Student: The target is the EIIB type-2 domain of the fructose-specific PTS EIIB'BC component from Vibrio cholerae serotype O1.

Target sequence: KKIVAITACPTGVAHTFMAAEALEAEATRQGHQIKVETRGSVGAKNQLTEQEIAAADLVIIAADIDVPLDRFNGKKLYKTSTGLTLKKTAQELSNAFA

Starting nanobody, numbered sequentially: QVQLQESGGGLVQPGGSLRLSCIASGRTESIYAVGWFRQVPGKERTFVSGILWSEGNTYYVNSVKGRFTISRDRAKNTVYLQMNSLKPEDTAVYYCAADLEGTDDEYWGQGTQVTVSS

Tutor: All structures and binding outcomes here come from computational prediction rather than measurement.

Student: Is Glu106→Pro harmful or helpful to the complex?

Tutor: Neither; it is predicted to be roughly neutral. In CDR3, proline keeps glutamate's contact with target Val13 and adds target Thr11, so the negative charge seems dispensable. The parent sequence, our best so far, stays unchanged.

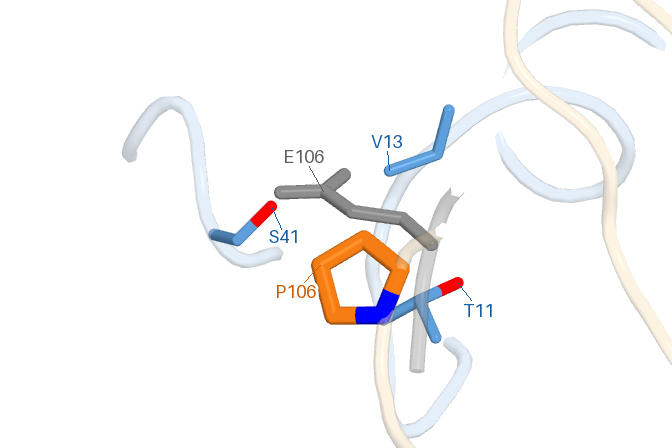
Glu106→Pro near target Thr11, Val13 and Ser41, with the old side chain gray, the new one orange and target residues blue. Each close-up shows one of several predicted models, with close polar atoms joined by dashes; the text follows the consensus of the predictions, so the two can differ.

Student: If Tyr59→Arg were made, would binding suffer?

Tutor: No, predicted binding improves. This CDR2 tyrosine lies against target Met18, Ala22 and Leu86, hydrogen-bonding to the last one's backbone. Arginine trades Leu86 for target Glu21, plausibly pairing a greasy stem with a positive tip near that acid. It joins the parent sequence.

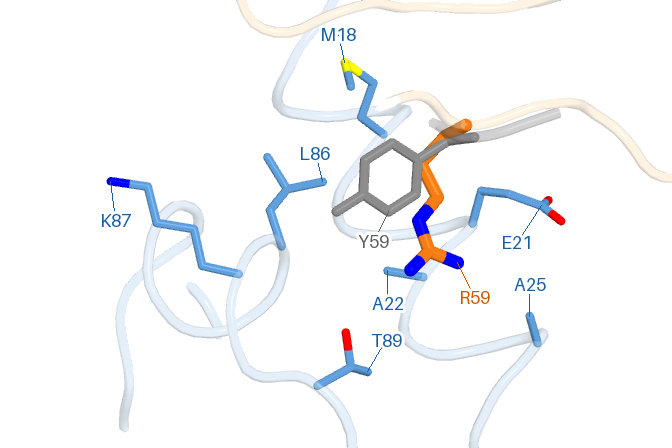
Tyr59→Arg beside target Met18, Glu21, Ala22 and Leu86.

Student: What's the verdict on Ile51→Val with Asn57→Arg?

Tutor: Neutral, with predicted binding about the same. Both CDR2 positions only graze the target: 51 at Met18, and 57 at Met18 and Leu86. Arginine adds just a brush with target Lys87, and neither edit is kept.

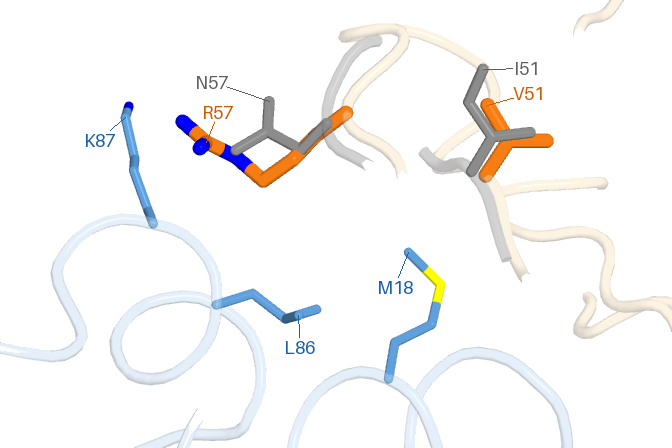
Ile51→Val and Asn57→Arg near target Met18, Leu86 and Lys87.

Student: Can I order Asp99→Gly without worrying about losing binding?

Tutor: No, predicted binding drops sharply. This CDR3 aspartate hydrogen-bonds to the backbone of target Val13, Ala14 and His15, and to the histidine's side chain. A carboxylate suits the exposed backbone NH groups at a helix's start. Glycine cannot supply that likely anchor, and no reliable complex emerges.

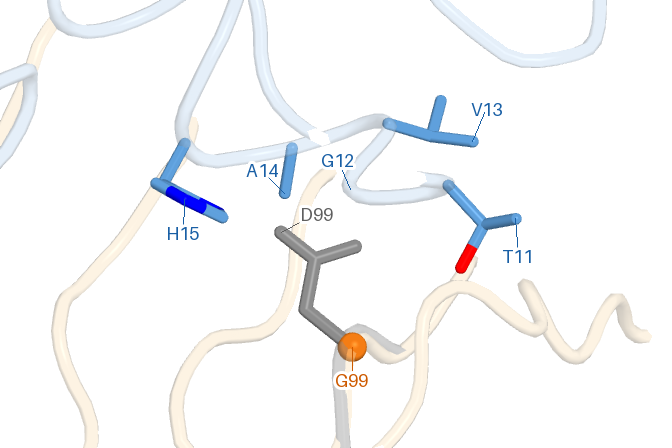
Asp99→Gly laid onto the parent's pose, beside target Val13, Ala14 and His15.

Student: Is Ile51→Phe with Asp104→Gly harmful or helpful?

Tutor: Very harmful in the prediction, which finds no convincing pose. In the parent, Ile51 skims target Met18 and CDR3's Asp104 rests on target Pro10. The ring might crowd CDR2, or glycine might loosen CDR3, but the two effects can't be separated.

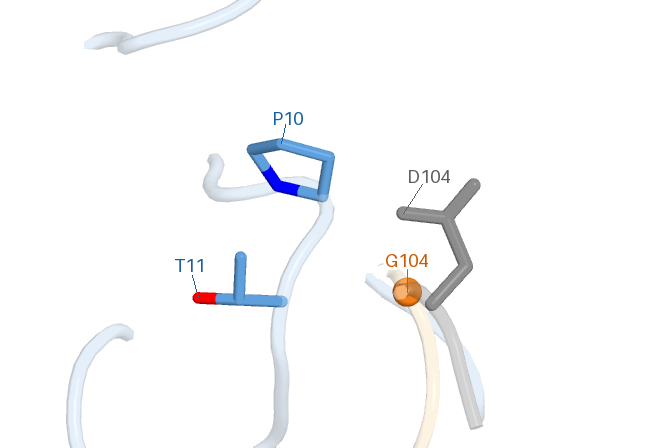
Asp104→Gly near target Pro10 and Thr11.

Student: If Tyr32→Phe and Leu52→Asp were made, would binding suffer?

Tutor: No, it is predicted to hold steady. In CDR1, either ring meets target His15. In CDR2, aspartate swaps leucine's contacts with target Met18 and Leu86 for His15, while binder Asn57 picks up target Leu86 and Lys87, perhaps compensating. Neither edit is kept.

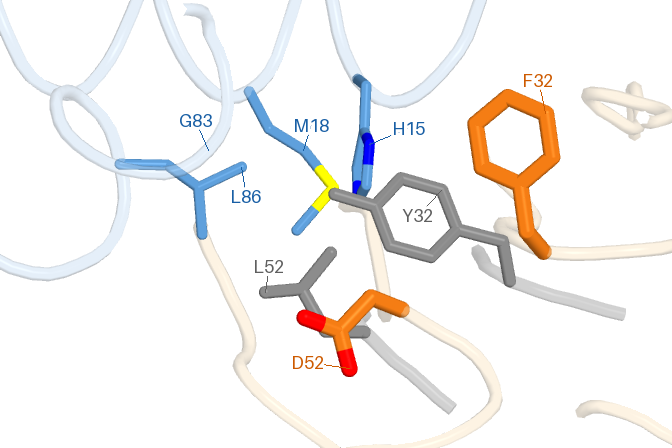
Tyr32→Phe and Leu52→Asp around target His15, Met18 and Leu86.

Student: What's the verdict on Asp105→Tyr?

Tutor: Strongly unfavourable, with no dependable complex predicted. This CDR3 aspartate hardly reaches target Thr11, so lost contacts don't explain it. Tyrosine may be too bulky here, or may disturb the loop's shape.

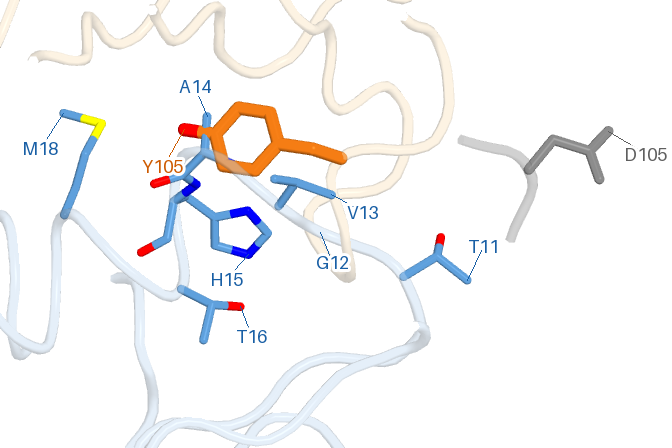
Asp105→Tyr laid onto the parent's pose, near target Thr11 through Thr16.

Student: Can I order Asp104→Lys without risking binding?

Tutor: Yes, binding is expected to improve. Both side chains rest on target Pro10. Elsewhere, binder Glu106 gains contact with target Val13, while binder Asp99 loses its bond to the side chain of target His15. The contacts give no clear reason, though lysine may ease repulsion within this acidic CDR3. It enters the parent sequence.

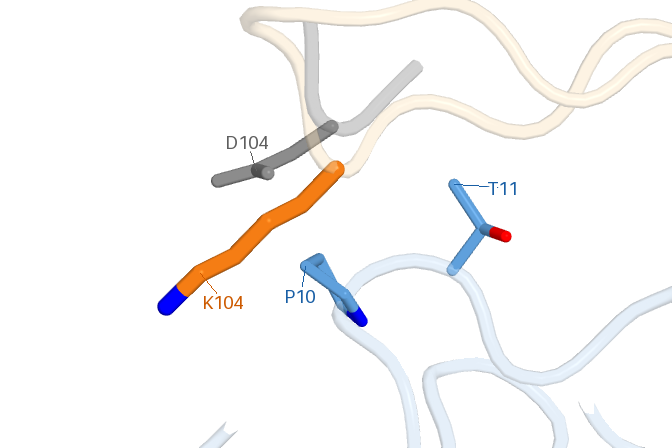
Asp104→Lys beside target Pro10 and Thr11.

Student: Is Thr103→Arg harmful or helpful?

Tutor: Neither, by the prediction. Threonine sits at CDR3's fringe, brushing target Pro10 and Thr11, and arginine brushes only Thr11. The new charge finds no evident partner, and the parent sequence stands.

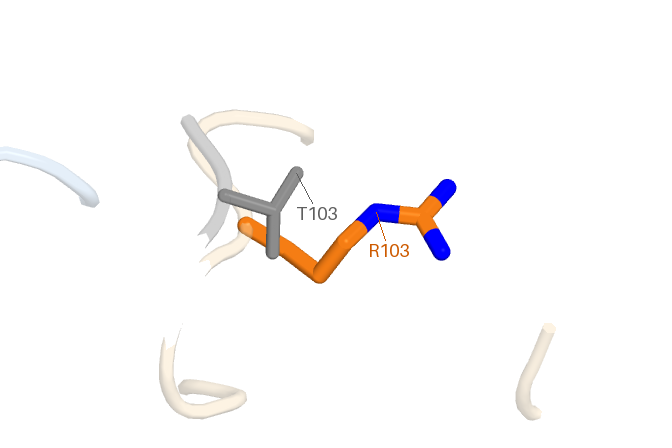
Thr103→Arg, with no target residue close enough to be drawn.

Student: If Asn57→Ser and Arg59→Tyr were made, would binding suffer?

Tutor: Yes, predicted binding suffers badly, leaving no trustworthy pose. The parent's Asn57 only grazes target Met18, whereas Arg59 covers target Met18, Glu21, Ala22 and Leu86. Undoing the earlier arginine gain is the natural suspect, but the starting nanobody docks with tyrosine, so serine or the altered CDR3 may matter too.

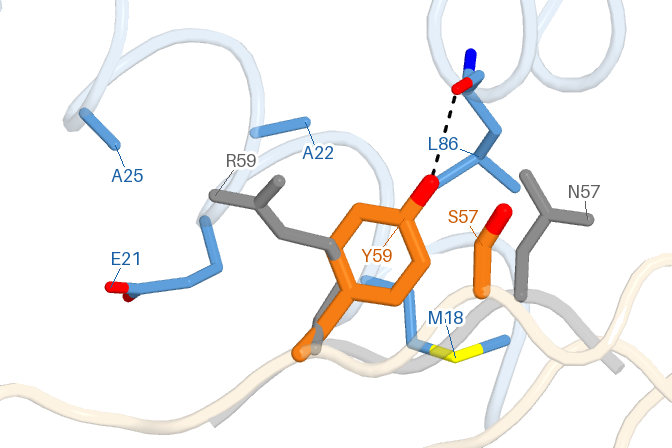
Asn57→Ser and Arg59→Tyr near target Met18, Glu21 and Leu86.

Student: What's the verdict on Thr103→Arg with Glu106→Gln?

Tutor: Favourable: modelled binding improves. Position 103 remains peripheral. Glutamine keeps target Val13, adds target Val42, and replaces glutamate's hydrogen bond to target Ser41 with one to the backbone of target Thr11. Unlike a carboxylate, its amide can donate hydrogen bonds. Since Arg103 alone is neutral, glutamine probably drives the gain, alone or with arginine's help. Both are carried forward.

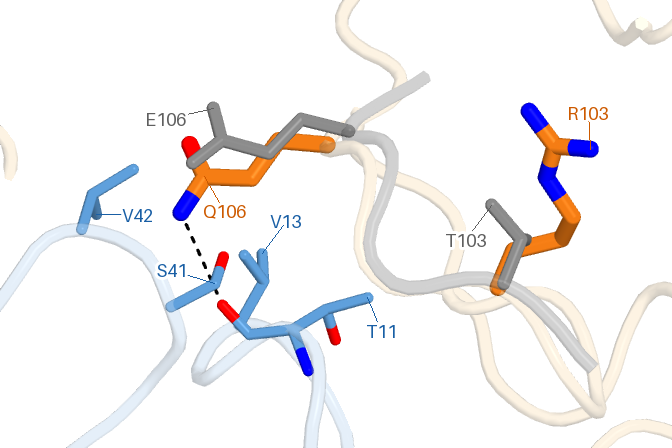
Thr103→Arg and Glu106→Gln near target Thr11, Val13, Ser41 and Val42.

Student: Can I order Gly50→Lys with Leu52→Phe and expect to keep binding?

Tutor: No, predicted binding falls steeply, with no credible docking. In the parent's CDR2, Gly50 lies just within reach of target Met18, and Leu52 presses on target Met18 and Leu86. Both replacements are larger and could crowd this hydrophobic patch, and lysine might also bury a charge.

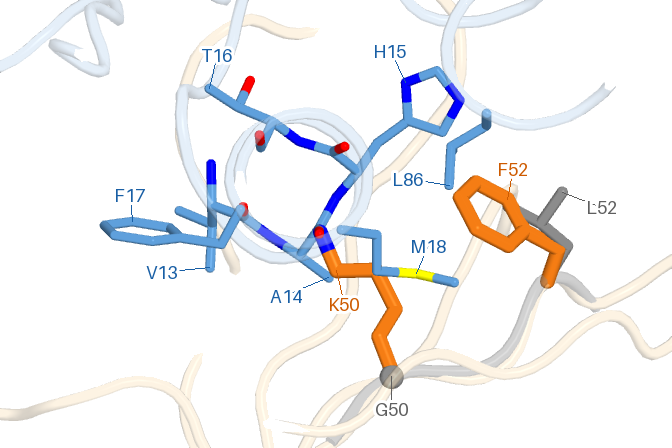
Gly50→Lys and Leu52→Phe laid onto the parent's pose, near target His15, Met18 and Leu86.

Student: Is Thr58→Gln with Leu100→Ile harmful or helpful?

Tutor: Neither; the prediction hardly moves. CDR2's position 58 loses a faint contact with target Met18, and CDR3's position 100 has no lasting target contact either way. Framework Glu44 gains a salt bridge to target Lys45 and binder Asp99 slips off target Val13, without net benefit. The parent sequence stays.

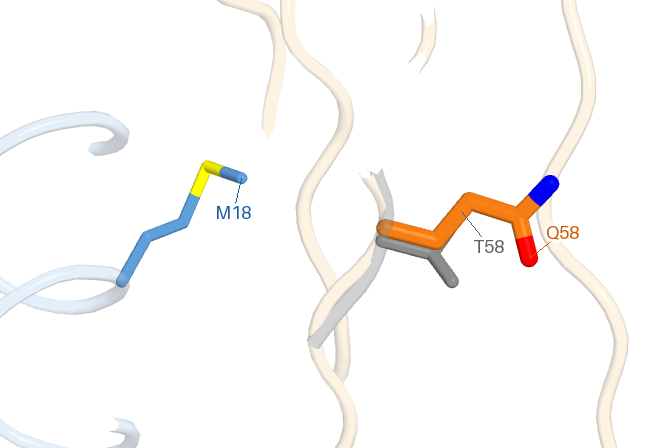
Thr58→Gln near target Met18.

Student: If Tyr32→Pro and Leu100→Ile were made, would binding suffer?

Tutor: No, computed binding improves. Proline keeps tyrosine's contact with target His15, and isoleucine just reaches target Thr11. Binder Leu52 gains target His15 and Lys87, and binder Asp99 regains its bond to that histidine's side chain, though a few other contacts go. A compact, rigid proline may let the loops settle around the histidine, but neither edit appears alone, so credit is uncertain. Both join the parent sequence.

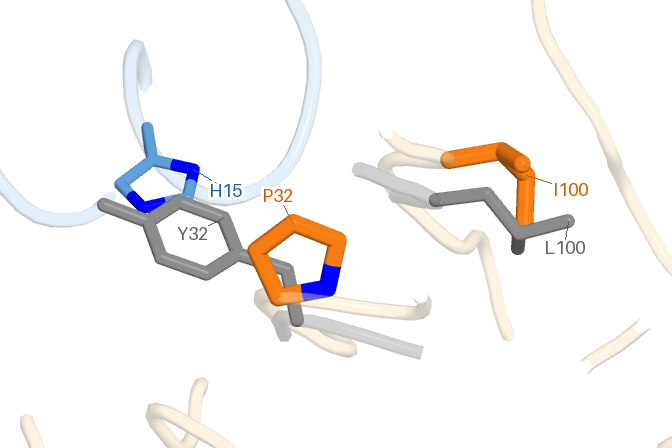
Tyr32→Pro and Leu100→Ile, shown with target His15.

Student: What's the verdict on Glu55→Ala with Arg59→Phe?

Tutor: Unfavourable, with much weaker predicted binding. Alanine removes CDR2's salt bridge to target Lys87. Phenylalanine lies against target Met18, Ala22 and Leu86 but cannot replace the salt bridge Arg59 now makes with target Glu21. Binder Lys65 loses its bridge to that acid too. The lost charge pairs probably matter, though each edit's share is unknown.

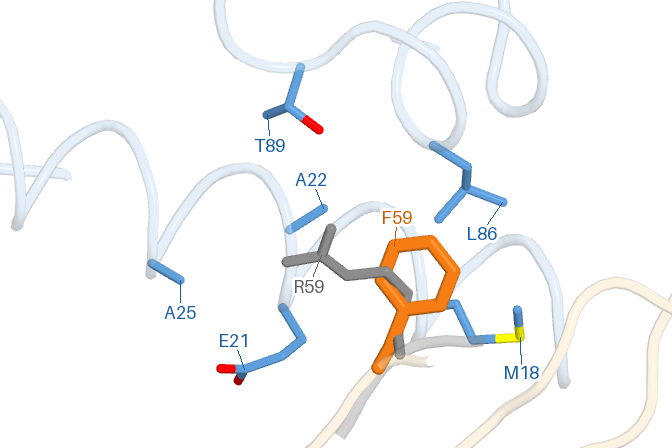
Arg59→Phe beside target Met18, Glu21, Ala22 and Leu86.

Student: Can I order Arg59→Tyr with Arg103→Leu without losing binding?

Tutor: No, a large drop is predicted. Tyrosine recovers its hydrogen bond to the backbone of target Leu86 but gives up the bridge to target Glu21, and binder Leu52 loses target His15 and Lys87. Position 103 still only skims target Pro10 and Thr11. Leucine may contribute, but every mutant replacing Arg59 with a ring fares poorly, which points toward the arginine.

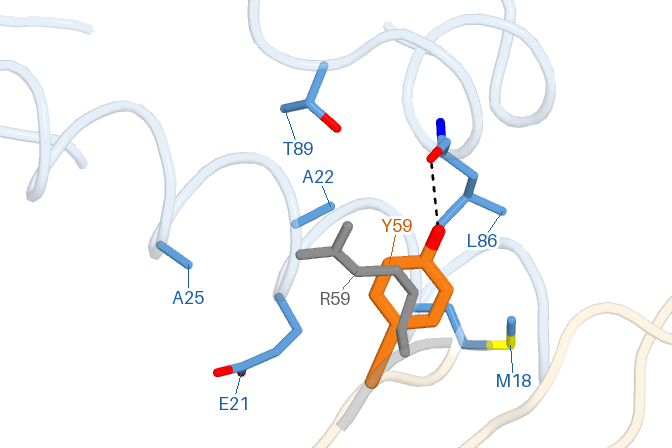
Arg59→Tyr beside target Met18, Glu21, Ala22 and Leu86.

Student: Is Leu52→Met harmful or helpful?

Tutor: Harmful, according to the prediction. Leucine touches target His15, Met18, Leu86 and Lys87, while methionine keeps only the last two. Both are hydrophobic, so leucine's branched shape seems to fit better.

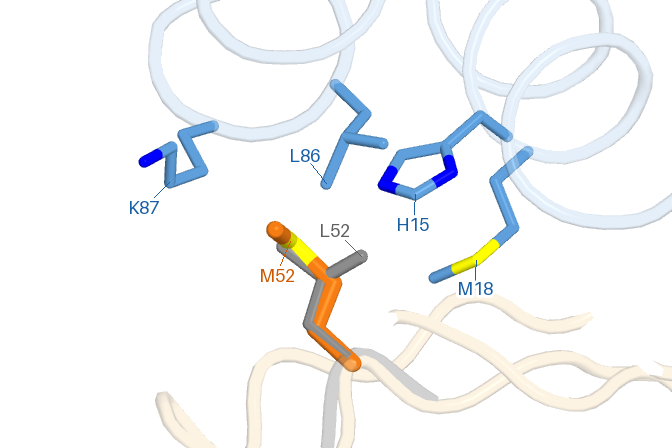
Leu52→Met among target His15, Met18, Leu86 and Lys87.

Student: If Leu52→Asn were made, would binding suffer?

Tutor: Yes, severely in the prediction, and no reliable pose remains. A polar amide may be a poor substitute against target Met18 and Leu86. Yet aspartate is tolerated alongside Phe32 in an earlier parent, so polarity alone can't explain it, and the surrounding residues probably matter.

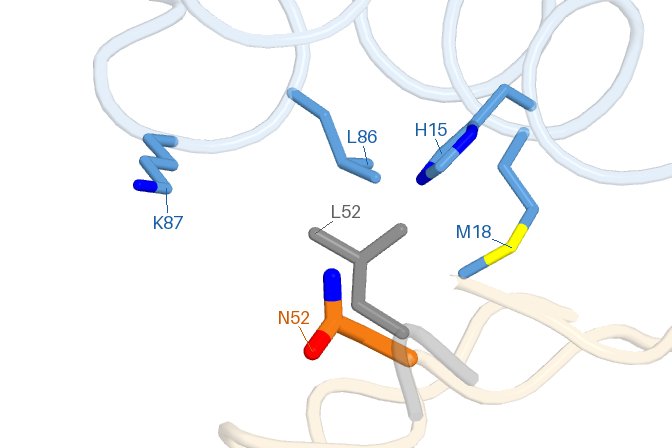
Leu52→Asn among target His15, Met18, Leu86 and Lys87.

Student: Which design comes out best overall?

Tutor: The one carrying Tyr32→Pro, Tyr59→Arg, Leu100→Ile, Thr103→Arg, Asp104→Lys and Glu106→Gln. It is predicted to bind far better than the start, with a confidently modelled interface.

Final sequence: QVQLQESGGGLVQPGGSLRLSCIASGRTESIPAVGWFRQVPGKERTFVSGILWSEGNTRYVNSVKGRFTISRDRAKNTVYLQMNSLKPEDTAVYYCAADIEGRKDQYWGQGTQVTVSS

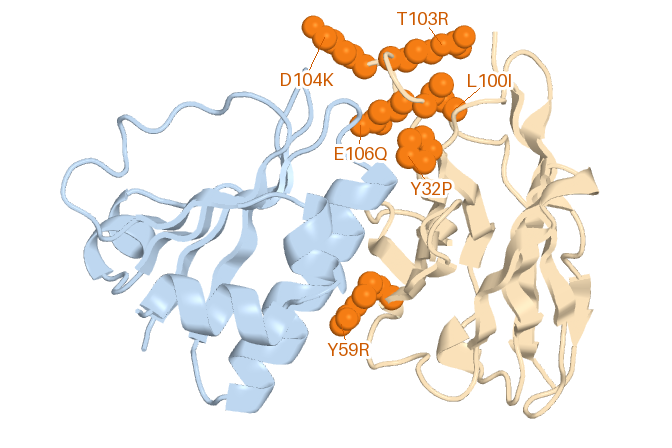
The final complex, with the target pale blue, the binder pale orange and side chains that differ from the start as orange spheres.

Student: What does this target want from a binder?

Tutor: The predictions favor a grip along the target helix running from Val13 past Ala22. Binder Asp99 supplies a carboxylate at its start, and framework Phe37, Phe47 and Trp108, never edited here, cover target Val13, Phe17 and Met18 between them. Binder position 52 does best with branched, hydrophobic leucine against target His15, Met18 and Leu86. Position 59 favors arginine facing target Glu21, with binder Lys65 nearby and binder Glu55 opposite target Lys87.

At the edges, the predictions favor lysine at binder 104, a neutral amide at 106 and, less certainly, proline at 32. They argue against removing Asp99, trading Arg59 for a ring, or placing methionine or asparagine at 52 or tyrosine at 105. Added bulk across binder positions 50 to 52 also looks risky, though that evidence comes only from paired edits.